An arginine projects from a helix of the target, with a leucine and an isoleucine on one side of it and a pair of lysines on the other. This meeting of hydrophobic surface and positive charge marks the binding site on a substrate-binding domain-containing protein from Klebsiella pneumoniae. The starting minibinder has 64 residues and forms two helices joined by an acidic loop. Nothing here has been made or assayed, and all structures and outcomes are computed.

Target: MSHSQLPFVSCESICSVTKLISEKAELFDEFWFLGGDIQISTIRERLIGFRKGLKKAGLKLNKEWIVYDKYHENLGYHLMEKITKKIGRLPKAIFTPSGNLLDGVLLYLKDNKVAQNEIYLCSYDYNMYHDFLFYDVDILSQDYEQLARHCFINIQHLINKHAVEHR

Starting binder: MKFESVEDLLEELEDLQDRLDEVFEEIDRSDDDEDDELIDKYEEINRQFIKLAVFALESLKENN

The two are predicted to dock like this:
């Protein structure tokens, strides 16, 4: 991982998610993407990386594994409830494309007294509090390319707000 | 790459984002077996978007 300069960096979020998923999906016969708001471009980007990673690992995607919902609060928790009720057990492996989704998943596991190693967890973009979590999680960190995309998203929101206010 | 104005830069970023959204919608509607070319297209456009976004960030940093 590059860590001293701010030069142009080629594809990062798709590449990093692809690499992680391709390595880990070889270990499982299912792998779930607990997505959030599908309108968020970084979530879309990470889903593309997830799909590529599954293909590289030779795990044929079941579209059932890609779960979205517009629920406002504790979405990861509610997605876990939805999945476990549907399949009658815990999913074997989960990727959350954001830390907010991971928080809900971790709360669900704690509430249901799930033992450590019953489920594989990996996530993108989680904060430093991860070191104090009861569950082990493989974390992909945000990088310079994602910062640039976040800057554009903010600029785009300002442009849209300006256009509405002055029309 | 070089742009004539900030408005041109933002317009290009917005166009690239619109194209990304269109391709994503096609991927979402397609079968897993049929999306390889669409994913390649998404990645190419996304690479262009990131390159331009980084350029914009670097340009702002240089002007401070």
């Amino acid at each position: 991982m590059s860590h001293s300069q701010l030069p142009f960096v080629s594809c990062e979020s798709i590449c990093s998610v692809t690499k992680l998923i391709s390595e880990k999906a070889e270990l499982f016969d299912e792998f779930w993407f607990l997505g959030g708001d599908i309108q968020i471009s970084t979530i879309r980007e990470r889903l593309i990386g997830f799909r590529k990673g599954l293909k590289k690992a030779g795990l044929k995607l079941n579209k059932e594994w890609i779960v979205y919902d517009k629920y406002h609060e504790n979405l990861g928790y509610h997605l876990m409830e939805k999945i476990t009720k549907k399949i009658g057990r815990l999913p074997k492996a989960i990727f959350t494309p954001s830390g907010n989704l991971l928080d809900g998943v971790l709360l669900y596991l704690k509430d249901n007294k799930v033992a450590q190693n019953e489920i594989y967890l990996c996530s993108y973009d989680y904060n430093m509090y991860h070191d104090f979590l009861f569950y082990d999680v493989d974390i992909l960190s945000q990088d310079y390319e994602q910062l640039a995309r976040h800057c554009f998203i903010n600029i785009q929101h300002l442009i849209n707000k300006h256009a509405v206010e002055h029309r | 790459m070089k742009f004539e104005s900030v408005e041109d830069l933002l317009e290009e970023l917005e166009d690239l984002q619109d194209r990304l959204d269109e391709v994503f919608e096609e991927i979402d509607r397609s079968d897993d077996d049929e999306d390889d070319e669409l994913i390649d297209k998404y990645e190419e456009i996304n690479r262009q978007f990131i390159k331009l976004a980084v350029f914009a960030l670097e340009s702002l940093k240089e002007n401070n």

Substitutions are always in the binder, and each variant is built on the running best and compared with it.

## Variant 1

The substitutions are E14→W and Q17→T in the first helix and D32→Y in the loop. E14 grazes target F152, Q17 hydrogen-bonds to target R149, and D32 rests against target L61. Predicted affinity falls sharply. The variant has no reliable placement on the target, so its contacts are unknown and no single substitution can be blamed.

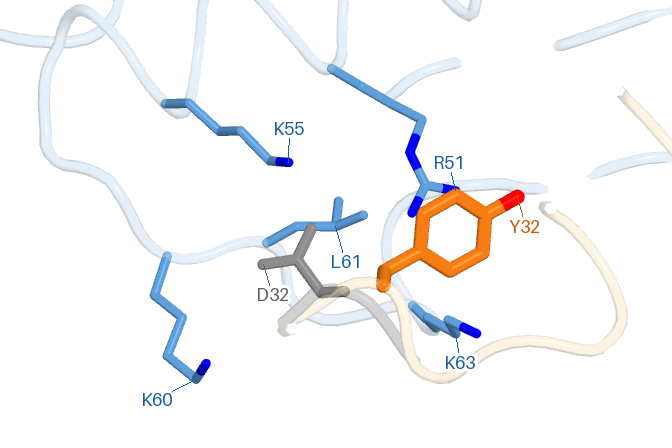
D32→Y overlaid on the earlier design's pose near target K55, K60 and L61, with the old side chain gray, the new one orange and target residues blue. The close-ups each come from a single predicted structure, whose polar contacts are dashed; the text goes by what most predictions agree on, which may be fewer bonds.

## Variant 2

This variant combines D21→Q, D32→L and V54→R. D21 forms a salt bridge with target R44, while D32 and V54 touch target L61 and F8, respectively. It is a much poorer predicted binder, and its position is uncertain. Removing acids from beside a basic surface may contribute, as may placing a charge by an aromatic ring.

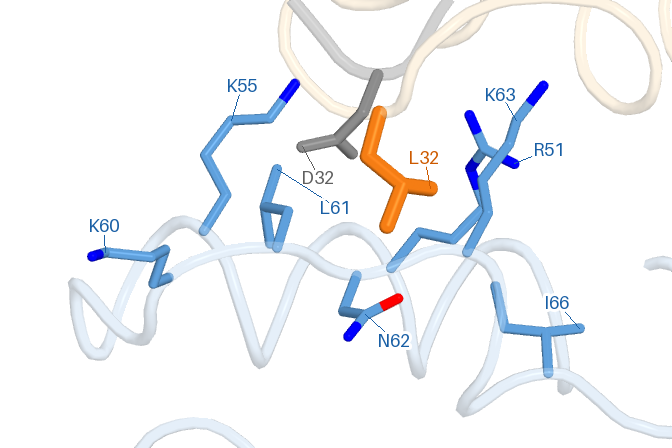
D32→L with target R51, K55, K60 and L61.

## Variant 3

Q17→E alters the hydrogen-bond partner of target R149, while E58→I and K61→I replace residues with no lasting target contact. The modelled interface deteriorates. Glutamate could in principle pair with the arginine, but no dependable binding geometry emerges to explain the result.

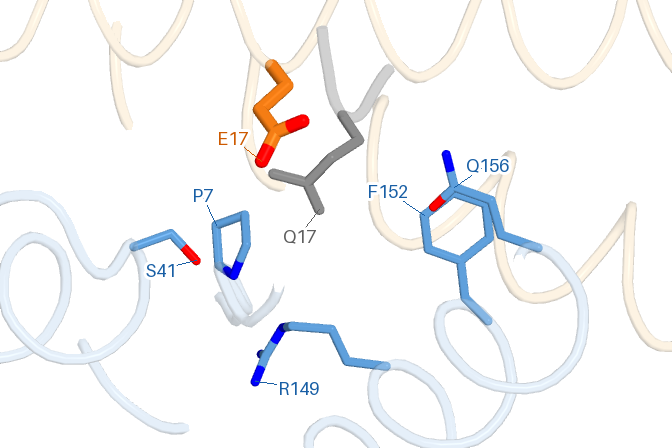
Q17→E with target R149, F152 and Q156.

## Variant 4

Here I27→W and D35→E come with E58→L. I27 lies against target I48 and R51, D35 pairs with target R51 and K55, and E58 is off the interface. The combination is computed to be strongly unfavorable, and the binder finds no clear seat. Tryptophan may be too bulky at 27, though it is not tested alone.

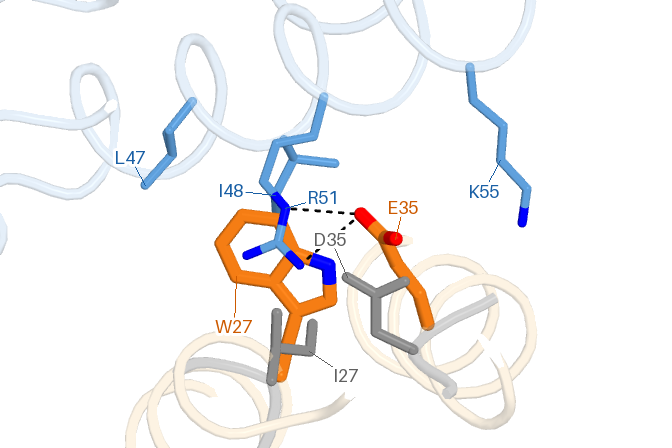
I27→W and D35→E with target L47, I48, R51 and K55.

## Variant 5

The substitutions are F24→Y, S30→T and K51→W. F24 nestles among target I38, R44, L47 and I48, S30 makes a backbone hydrogen bond with target K63, and binder K51 has no steady partner. The variant is predicted to bind far worse and cannot be placed with confidence. One possible cause is the tyrosine hydroxyl, which would enter a largely hydrophobic patch.

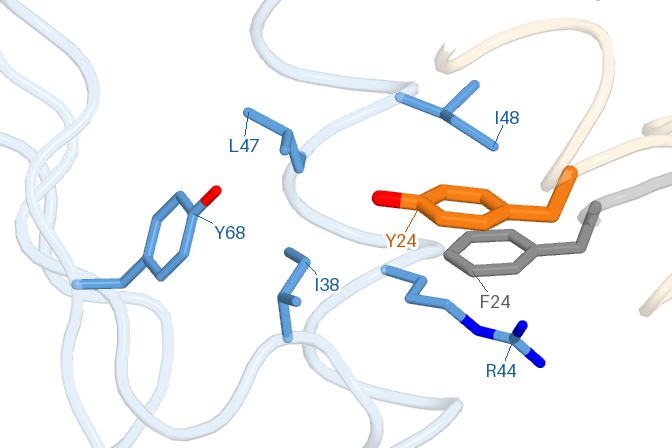
F24→Y with target I38, R44, L47 and I48.

## Variant 6

E25→I and D35→T each remove a salt-bridging acid, the first from target R44 and the second from target R51 and K55. They come with E58→I, away from the target. Predicted affinity falls steeply, leaving no trustworthy contacts to read. Isoleucine and threonine both branch close to the backbone, and several such residues together might unsettle the helices.

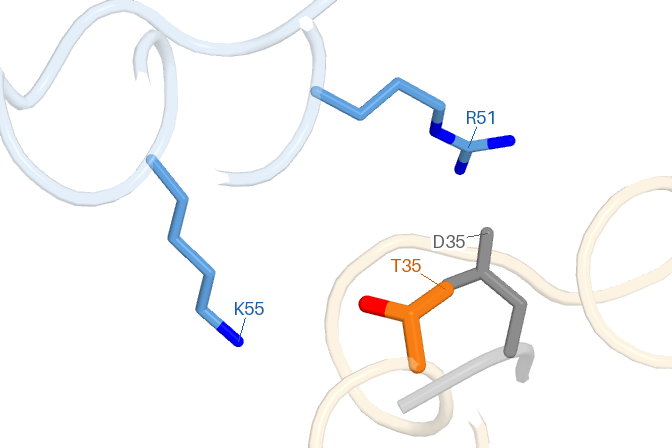
D35→T with target R51 and K55.

## Variant 7

E43→S is made alone. In the second helix, E43 touches target I14 and K52 and forms a salt bridge with the lysine. The modelled interface deteriorates badly, and the binder's placement becomes uncertain. Serine has neither the reach nor the charge of glutamate, which suggests that one or both matter here.

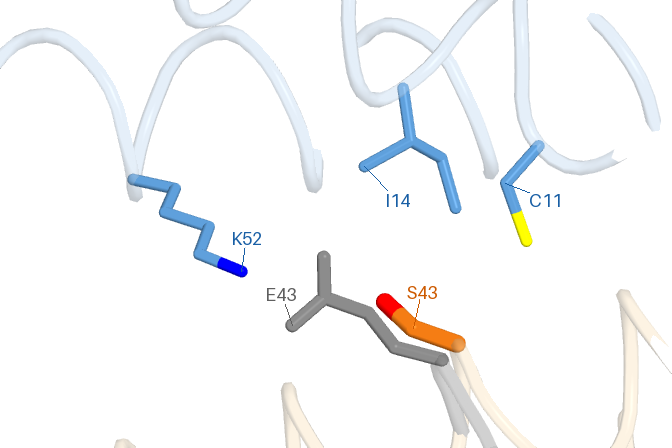
E43→S with target C11, I14 and K52.

## Variant 8

This variant carries L20→A, F24→I and L57→R. L20 and L57 only brush target R149 and C151, respectively, whereas F24 covers the patch around target L47 and I48. It is a far poorer predicted binder with no well-defined orientation. Isoleucine may fill the patch less well than a ring, but the other substitutions also give up hydrophobic side chains.

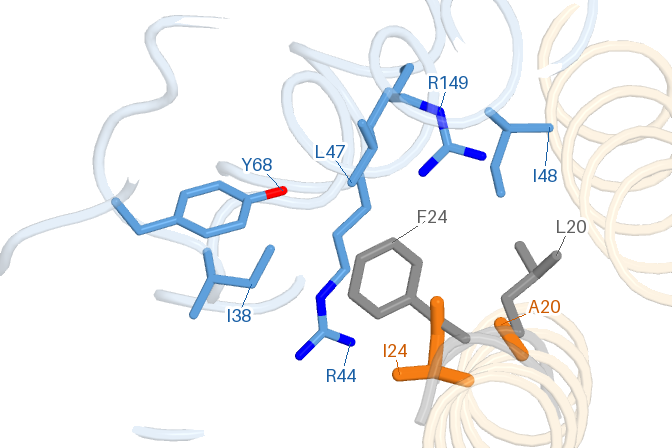
F24→I and L20→A overlaid on the earlier design's pose near target I38, L47, I48 and R149.

## Variant 9

D35→E, I39→D and V54→W all fall in the second helix. D35 pairs with target R51 and K55, I39 touches target K52, and V54 touches target F8. The variant is predicted to bind worse.

E35 keeps the salt bridge to target R51 but not K55. D39 also pairs with that arginine and lies against target I48, while W54 meets target Y144 and L147. Binder D40 gains a salt bridge to target K52, but F24 loses target I38 and L47, and I27 loses target I48. The added charge pairs may not repay the lost hydrophobic packing.

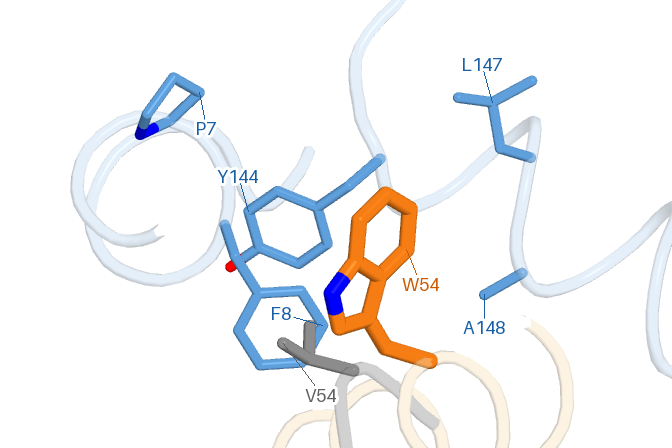
V54→W with target F8, Y144 and L147.

## Variant 10

The substitutions are E25→I, S30→V and I39→L. E25 pairs with target R44, S30 has its backbone hydrogen bond with target K63, and I39 touches target K52. Predicted affinity rises, and this variant becomes the running best.

I25 has no steady partner and V30 only grazes target K63, but L39 spreads across target I48, K52 and K55. Binder D40 again pairs with target K52, and I27 again loses target I48. Leucine plausibly suits the isoleucine and the hydrocarbon stems of the lysines better than the aspartate of variant 9, though neither is tested alone.

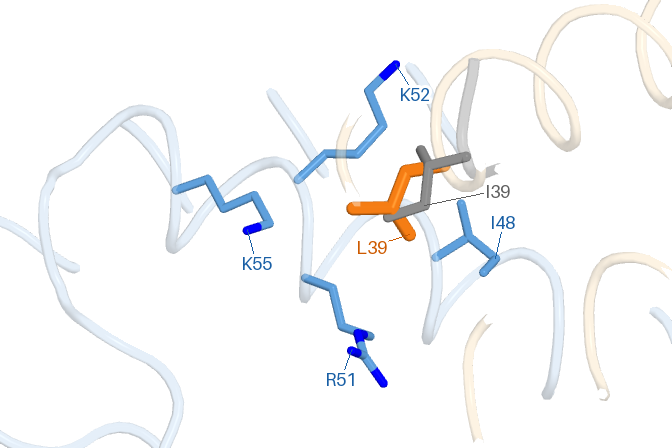
I39→L with target I48, R51, K52 and K55.

## Variant 11

I50→H comes with F55→W and E62→L. In the running best, I50 touches target E12, E145 and A148, while the other two make no steady contact. The modelled interface improves, and all three substitutions are carried forward.

H50 stays against target E12 and hydrogen-bonds to target E45, while W55 and L62 remain off the interface. The binder shifts, separating L10 from target I159, L13 from target F152 and Q17 from target R149. A hydrogen-bond donor probably suits these acidic surroundings better than isoleucine, though the other substitutions may contribute indirectly.

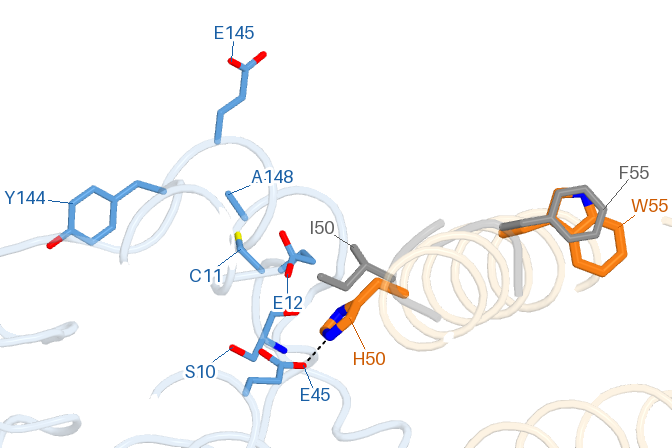
I50→H and F55→W with target E12, E45, E145 and A148.

## Variant 12

This variant combines F24→V, Y42→F and E43→N. F24 occupies its hydrophobic patch, Y42 lies against target I14 and I48, and E43 touches target I14 and pairs with target K52. The set is computed to be highly unfavorable and yields no credible docking position. Shortening residue 24 and neutralizing residue 43 echo variants 8 and 7, so the missing tyrosine hydroxyl need not be responsible.

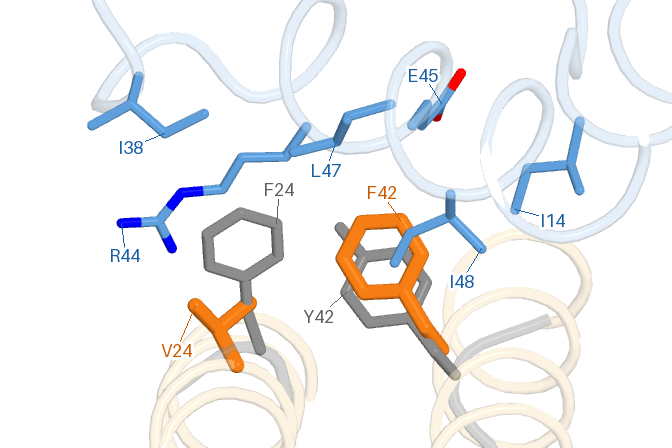
F24→V and Y42→F overlaid on the earlier design's pose near target I14, I38, L47 and I48.

## Variant 13

E7→I, E14→Q and Q17→E run along the first helix. E7 and Q17 lightly touch target H162 and Q156, respectively, and E14 rests on target I159. The result is a poorer predicted binder.

The binder moves, E17 pairs with target R149, and L10 settles against target F152, I155 and I159. I7 and Q14 make only glancing contacts, and V30 loses a backbone hydrogen bond to target K63. Gains along the helix may come at the loop's expense, but the contacts do not settle the cause.

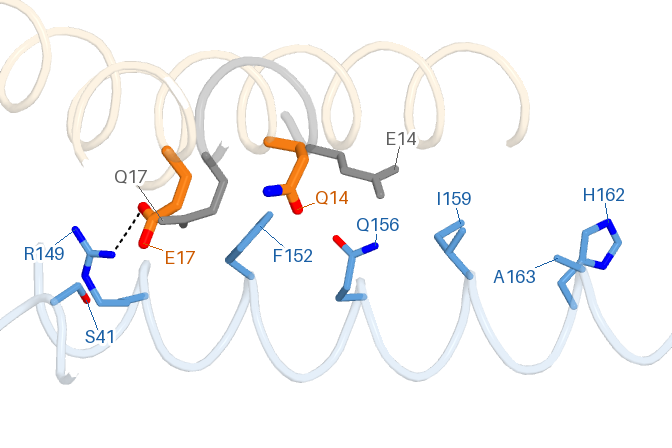
E14→Q and Q17→E with target R149, F152, Q156 and I159.

## Variant 14

L9→T alone changes a first-helix residue with no steady target contact. Predicted affinity is about the same, and the running best is kept. The binder shifts, but T9 also stays clear of the target, which probably explains the indifference.

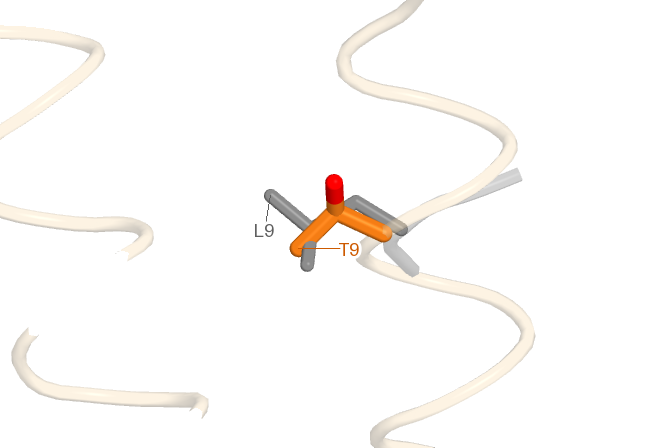
L9→T, with no target residue near enough to draw.

## Variant 15

D35→S alone replaces the acid that pairs with target R51 and K55. The variant is predicted to bind better and becomes the running best.

S35 hydrogen-bonds to target K55, binder L39 gains contact with target R51, and E43 regains packing against target K52. A small polar residue may let its neighbors settle closer. Threonine in variant 6 came with other substitutions, so it is no clean comparison.

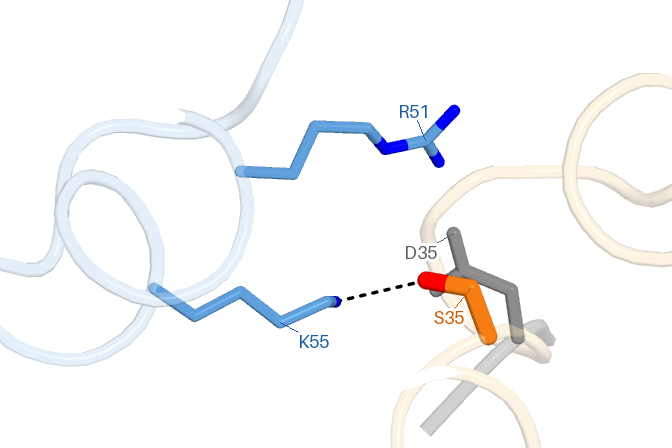
D35→S with target R51 and K55.

## Variant 16

The substitutions are E11→Q, D40→Y and K51→I. E11 touches target H162, D40 pairs with target K52, and binder K51 has no steady partner. Predicted affinity falls.

Q11 keeps its histidine contact, but neither Y40 nor I51 engages the target, and L39 loses target R51. The lost salt bridge at 40 is a likely contributor.

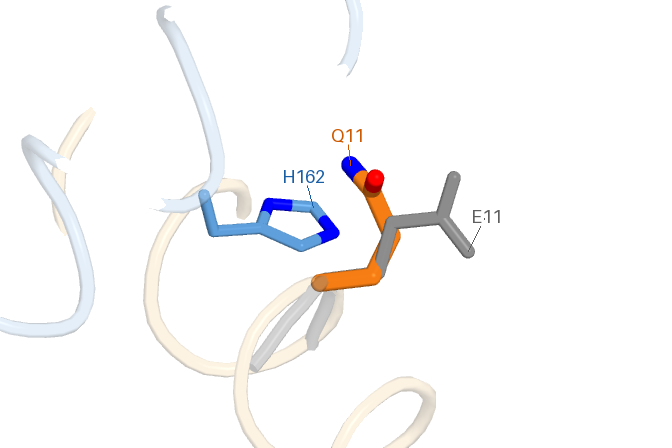
E11→Q with target H162.

## What the target wants

The best design overall is variant 15, which carries E25→I, S30→V, D35→S, I39→L, I50→H, F55→W and E62→L. It is a far better predicted binder than the start, with a confidently modelled interface.

Final binder: MKFESVEDLLEELEDLQDRLDEVFIEIDRVDDDESDELLDKYEEINRQFHKLAVWALESLKLNN

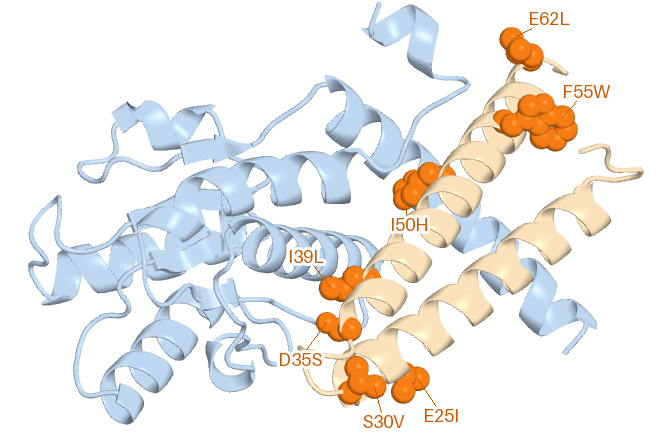
The final complex, with the target pale blue, the binder pale orange and side chains that differ from the start as orange spheres.

The predictions favor hydrophobic packing around target I48, supplied by binder F24, L39 and Y42, with acids nearby. In the final design, binder D21 pairs with target R44, D32 with R51 and K55, D33 with K60, D36 with K55, and D40 and E43 with K52. Not every acid is needed, since serine is favored at 35 and the glutamate at 25 can go.

Polar binder residues N46 and H50 hydrogen-bond to target E45. Further along, hydrophobic L10, L13, F49, A53 and L57 cover the target helix from C151 to H162.

The clearest change to avoid is replacing E43 with a short, neutral residue. On evidence from combined substitutions only, the predictions also argue against replacing F24, removing the acid at 32 or 40, and introducing one at 17 or 39.